Designing a minibinder against a DUF2141 domain-containing protein

The binder covers a stretch of β-strands and adjoining loops on its target, a DUF2141 domain-containing protein from Actinoplanes. This surface offers backbone groups for strand pairing, several nonpolar side chains and positive charges near the C-terminus.

Target sequence: MRTSITATLGVTTALLGGVLTATPAEAATTTLRAKIQVCAHGNYTAYAKVVTSTGSAIKLTQVPQGQCWTDSILIDSGAYKVWLFGLYNVSHKGFNVNPYGNQALTNGGATTDPPAFSFEALGTTTSPTFSVRVIK

Starting binder: GSYTFSLIVKENGDVYLRITSEDGKQVEFFLFPNDPKQRKKMKIRIFRYKLDGVEFIIVVKGNKAKVYQKIGDKEPKLMMMIEYEN

The binder meets the target mainly through its own strands 1 and 7. It has 86 residues, so higher residue numbers always belong to the target. Each step makes substitutions in the template, the best binder so far. Every structure here, and every gain, loss or unchanged result, is computed rather than measured.

1. Binder Ser6 (strand 1) grazes target Ala104 and Thr106, while on strand 7 Leu78 grazes Tyr100 and Ile82 rests on Val132. What do S6K, L78V and I82Q do? Prediction: A large loss, with no reliable bound model. Placing polar glutamine against Val132 may be responsible, but the substitutions cannot be separated.

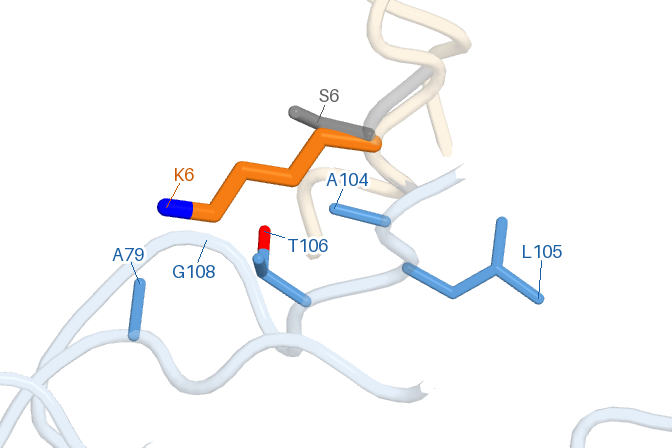
S6K laid onto the earlier pose, with the old side chain gray, the new one orange and target residues, including Ala104 and Thr106, blue. These views use one predicted model apiece and draw its polar contacts as dashes; the discussion ignores those that don't recur across predictions.

2. Binder Glu11, in a loop, lightly touches target Ala110, and Tyr84 on strand 7 lies against Val134 and Lys136. What follows from E11D and Y84A? Prediction: Predicted affinity is far lower, and the binder cannot be placed with confidence. Removing the aromatic ring is the bigger chemical change, though the shorter acid may also matter.

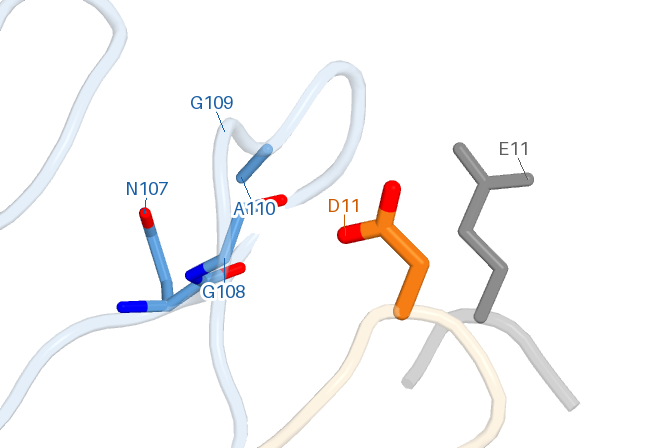
E11D beside target Gly108, Gly109 and Ala110.

3. Binder Leu7 (strand 1) nestles among target Leu105, Phe117 and Val132, Ile8 meets Gly108, and Tyr84 meets Val134 and Lys136. How do L7E, I8T and Y84R fare? Prediction: The combination is very harmful, and no dependable complex emerges. Plausible causes include an acid in a nonpolar patch and a positive charge beside Lys136.

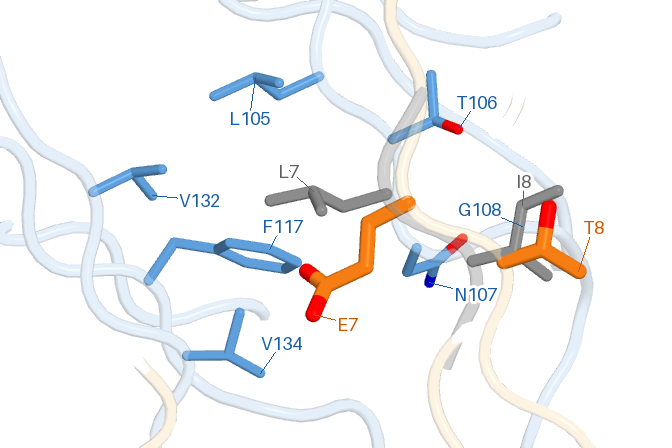
L7E and I8T laid onto the earlier pose, near target Leu105, Gly108, Phe117 and Val132.

4. Binder Val9 (strand 1) contacts target Pro115 and Lys136. On strand 7, Lys77 contacts Tyr100, and Glu85 forms a salt bridge with Arg133, touches Ile135 and pairs its backbone with Val134 and Lys136. What about V9T, K77R and E85K? Prediction: A large loss, leaving the binding position uncertain. The charge reversal or the added polarity at position 9 could contribute, but neither is tested alone.

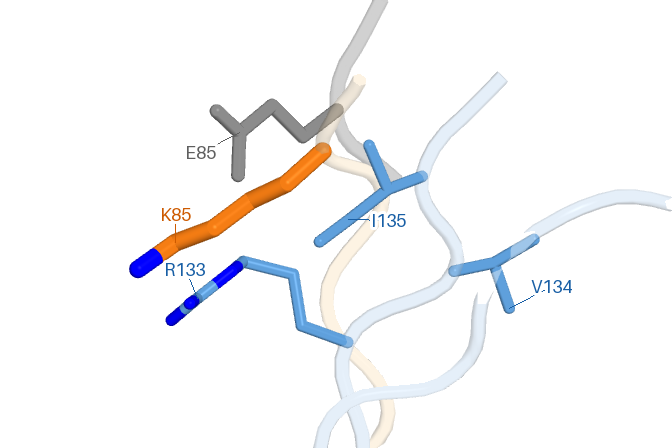
E85K laid onto the earlier pose, with target Arg133, Val134 and Ile135.

5. Binder Thr4, on strand 1, sits against target Ala104. What does T4E do? Prediction: Predicted affinity is higher, and this becomes the template. Glu4 keeps the Ala104 contact, which alone does not explain the gain. Attraction to nearby target Lys81 is a reasonable inference.

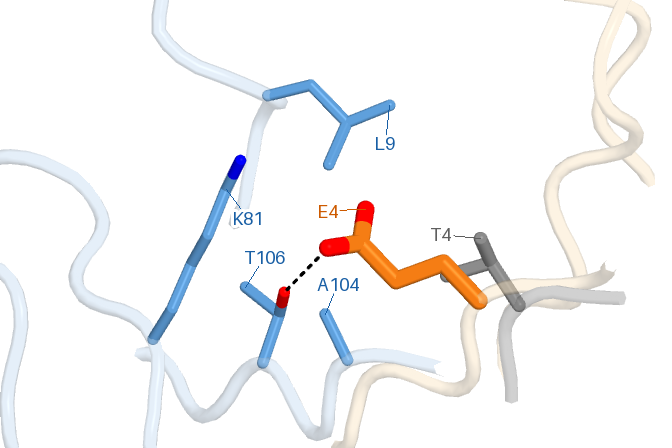
T4E with target Lys81, Ala104 and Thr106.

6. Binder Val9 touches target Pro115 and Lys136, while Glu83 (strand 7) lies along Arg133 and makes backbone hydrogen bonds with Val132 and Val134. How do V9L and E83I compare with the template? Prediction: They bring a loss. Both new residues keep those contacts, but the binder shifts and its Tyr84 leaves Lys136. Extra bulk at 9 or the removal of an acid beside Arg133 might be the cause.

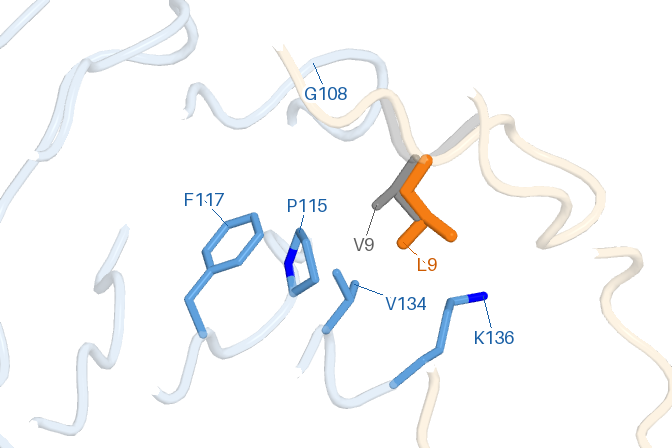
V9L among target Pro115, Phe117 and Lys136.

7. The backbone of binder Phe5 (strand 1) hydrogen-bonds to target Ala104, and Lys77 now only brushes Tyr100. What comes of F5L and K77F? Prediction: Little change, so the template stays. Leu5 keeps the backbone bond and Phe77 settles against Tyr100, but binder Val9 parts from Lys136 and Ile82 from Val132. These effects may offset each other.

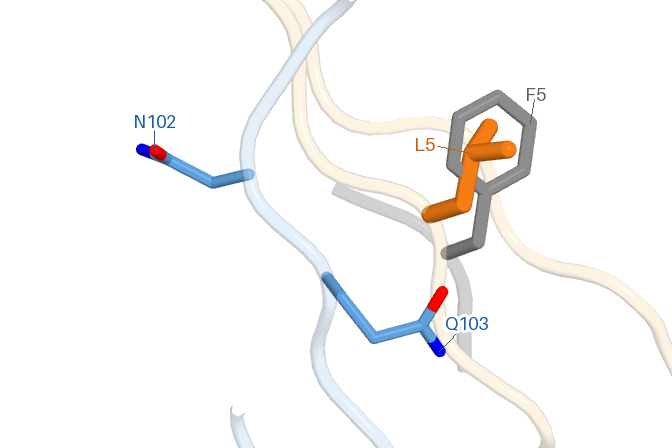
F5L next to target Asn102 and Gln103.

8. Binder Ile8, on strand 1, has no lasting target contact in this template. Does I8F matter? Prediction: It is harmless, but is not carried forward. Phe8 reaches target Gly108 and the binder shifts. A glycine probably offers the ring little surface to bury.

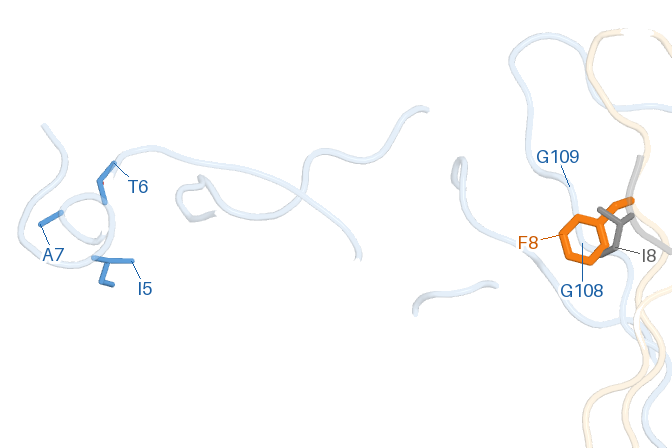
I8F near target Gly108 and Gly109.

9. Binder Leu7 touches target Phe117 and Val132, with backbone bonds to Thr106 and Gly108. Glu83 touches Arg133, with backbone bonds to Val132 and Val134. What is the effect of L7R and E83P? Prediction: Predicted affinity is much lower, without a trustworthy bound arrangement. Arginine brings charge to a nonpolar site, and proline lacks the amide hydrogen used in strand pairing, so either could be enough.

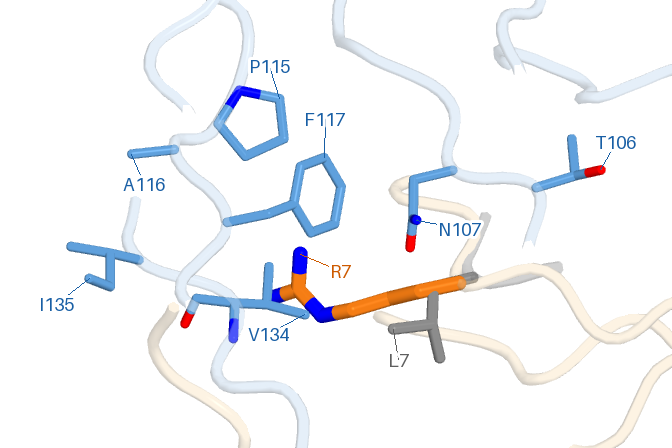
L7R laid onto the earlier pose, near target Thr106, Phe117 and Val134.

10. Binder Ser6 skims target Thr106, Arg18 (strand 2) has no regular target partner, and Tyr84 covers Val134 and Lys136. Where do S6E, R18Q and Y84K lead? Prediction: To a large loss. Glu6 leans on Thr106, Gln18 stays clear, and Lys84 retains only Val134. Target Lys136 also loses its contacts with binder Val9 and Asn86 and its backbone bond with Glu85. The tyrosine may help hold the target's C-terminus in place, though its role is not isolated.

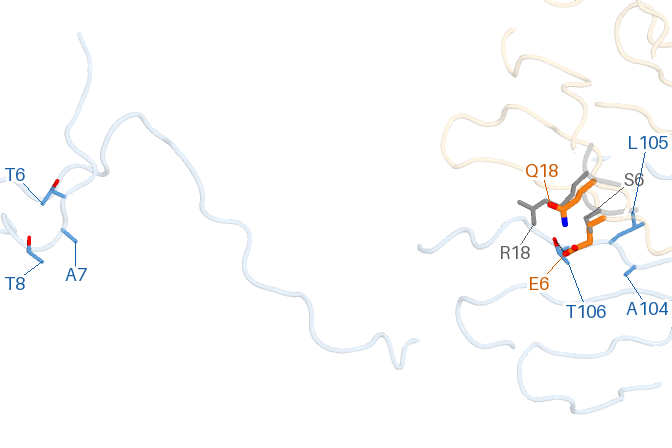
S6E and R18Q, with target Ala104, Leu105 and Thr106.

11. Binder Glu11 just reaches target Thr111. What happens with E11H alone? Prediction: It is very harmful. His11 brushes Gly109, Ala110 and Thr111, the binder moves, and its Val9 and Ile82 separate from Lys136 and Val132 respectively. The same separations occur without a net loss in step 7, so the contacts explain this poorly. The negative charge may matter.

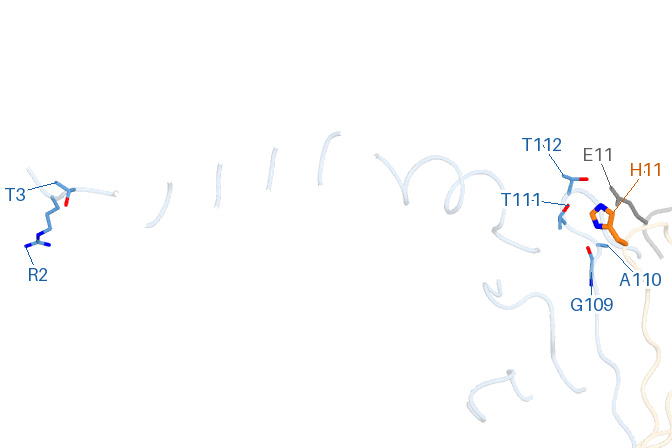
E11H beside target Gly109, Ala110 and Thr111.

12. Binder Met79, on strand 7, leans on target Tyr100. How does M79I fare? Prediction: Predicted affinity is about the same, and the template keeps methionine. Ile79 also meets Tyr100, suggesting that either nonpolar side chain serves.

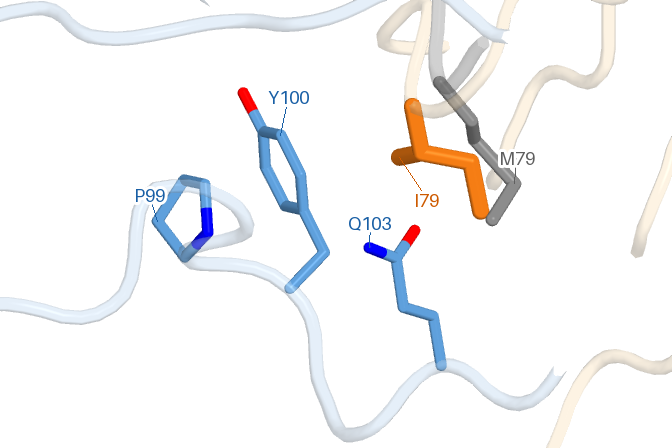
M79I with target Pro99, Tyr100 and Gln103.

13. Binder Met80 (strand 7) contacts target Phe130, while Glu85 has its salt bridge to Arg133, its Ile135 contact and its backbone pairing. What do M80S and E85K change? Prediction: Together they are harmless, though not adopted. Ser80 still meets Phe130, and binder Met79 gains a backbone hydrogen bond to Thr129. Lys85 puts a like charge beside Arg133 but stays paired with Val134 and Lys136. The backbone may count for more than the salt bridge, making E85K alone an unlikely explanation for step 4.

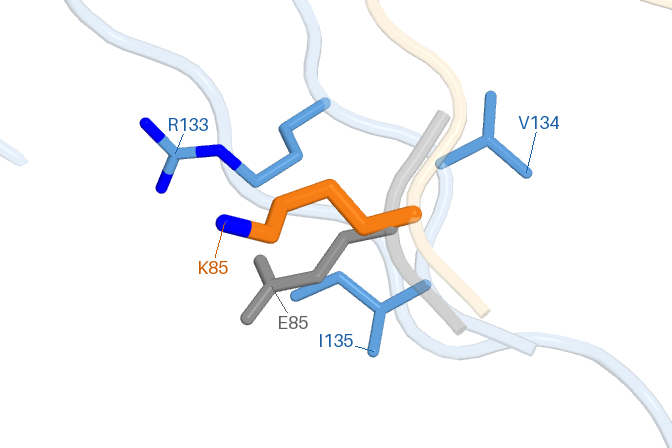
E85K alongside target Arg133, Val134 and Ile135.

14. Binder Ile8 lacks a stable contact, Glu11 grazes target Thr111, and the terminal Asn86 rests on Lys136. What results from I8E, E11I and N86Y? Prediction: Predicted affinity is lower. Glu8 meets Gly108, Ile11 has no firm contact, and Tyr86 only skims Lys136, which gains a hydrogen bond from binder Asn34 but loses Val9. Replacing Glu11 is a suspect, given step 11.

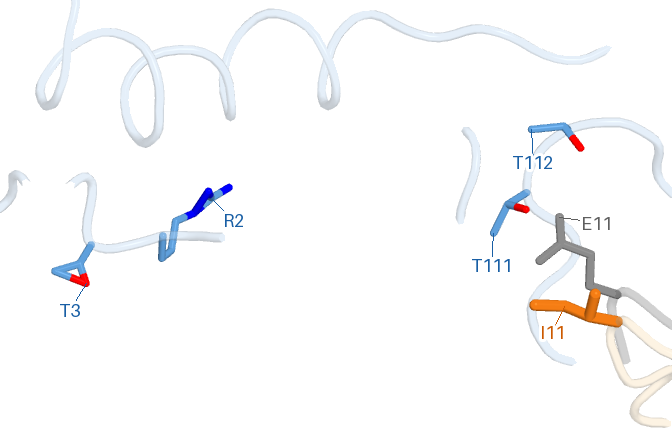
E11I near target Thr111 and Thr112.

15. Binder Tyr3 (strand 1) makes glancing contact with target Gln103, as Gln69 (strand 6) does with Tyr100. What about Y3F and Q69M? Prediction: A gain, and both enter the template. Phe3 lightly touches Tyr100 and Asn102, while Met69 fits against Tyr100. More nonpolar surroundings probably suit that ring, although neither substitution can take sole credit.

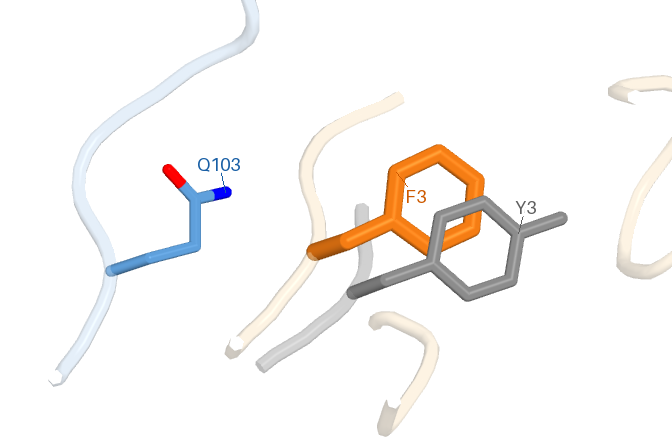
Y3F beside target Gln103.

16. Binder Phe5 pairs its backbone with target Ala104, and Glu11 brushes Thr111. How do F5H and E11T compare? Prediction: The pair is harmful. His5 preserves the backbone bond, while Thr11 has no consistent contact. These small changes explain little, but the result fits a preference for glutamate at 11, and the more polar ring at 5 may add to it.

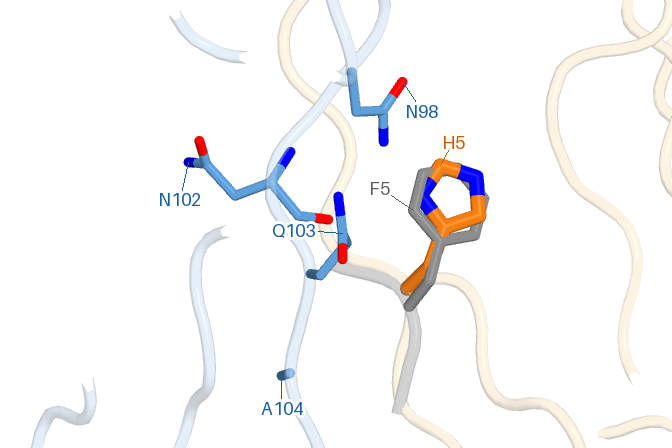
F5H with target Asn102, Gln103 and Ala104.

17. Binder Leu7 lies against target Val132 in this template. What does L7E do by itself? Prediction: A large loss, with no credible bound structure. Burying a carboxylate against nonpolar side chains is probably costly, consistent with the charged replacements in steps 3 and 9.

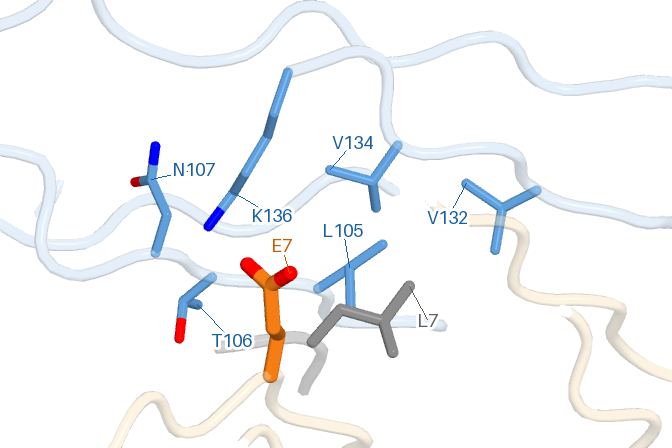
L7E laid onto the earlier pose, near target Leu105, Val132 and Val134.

18. The binder's N-terminal Gly1 has no steady partner, Val9 touches target Pro115, Phe117 and Lys136, and Lys77 skims Tyr100. What follows from G1M, V9L and K77F? Prediction: The set is helpful and becomes the template. Met1 stays free, Phe77 rests on Tyr100, and Leu9 contacts Gly108, Pro115 and Lys136, with a backbone hydrogen bond to Thr106. Binder Asn34 gains a hydrogen bond to Lys136, and Met79 reaches Phe130. Fuller nonpolar contact is a likely reason, but V9L and K77F appear without a gain in steps 6 and 7, so context may matter.

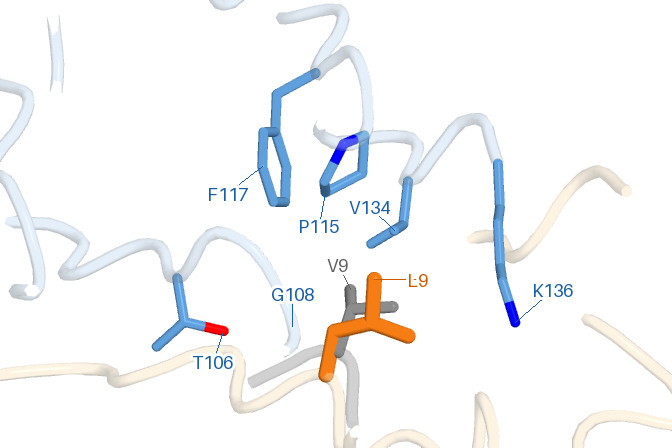
V9L among target Thr106, Gly108, Pro115 and Lys136.

The best design comes from step 18 and carries G1M, Y3F, T4E, V9L, Q69M and K77F. Its predicted affinity is far higher than the starting binder's, and its interface is modelled with confidence.

Final binder: MSFEFSLILKENGDVYLRITSEDGKQVEFFLFPNDPKQRKKMKIRIFRYKLDGVEFIIVVKGNKAKVYMKIGDKEPFLMMMIEYEN

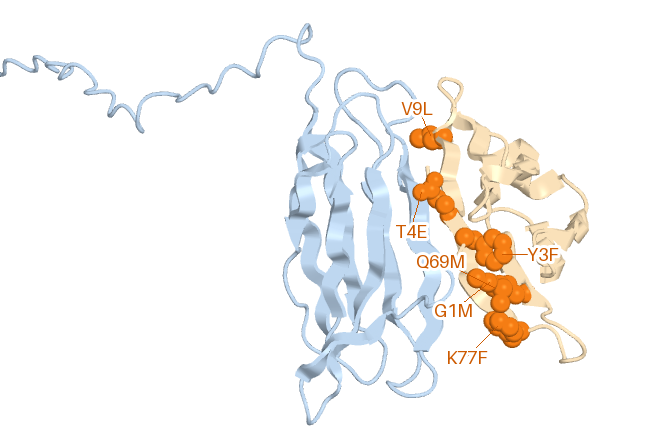
The whole final complex, with the target pale blue, the binder pale orange and side chains that differ from the start as orange spheres.

The predictions favor a binder that pairs backbones with the target along both contact strands. Binder Phe3, Phe5 and Leu7 bond to the stretch from Tyr100 to Ala104, while Met81, Glu83 and Glu85 bond to Val132, Val134 and Lys136. Proline is best avoided at these positions.

Among binder side chains, the predictions favor nonpolar Leu7 against Leu105 and Val132, and an acid at 4, which forms a salt bridge with target Lys81 in the final model. They also favor Glu11, for reasons its contacts leave unclear. Evidence from combined substitutions supports tyrosine at 84 over Val134 and Lys136, an aliphatic residue at 9 by Pro115, and nonpolar residues at 3, 69 and 77 around Tyr100. Positions 8, 79, 80 and 85 each tolerate some change. The main things to avoid are charge at 7, replacing Glu11, and trading the ring at 84 for a small or positively charged side chain.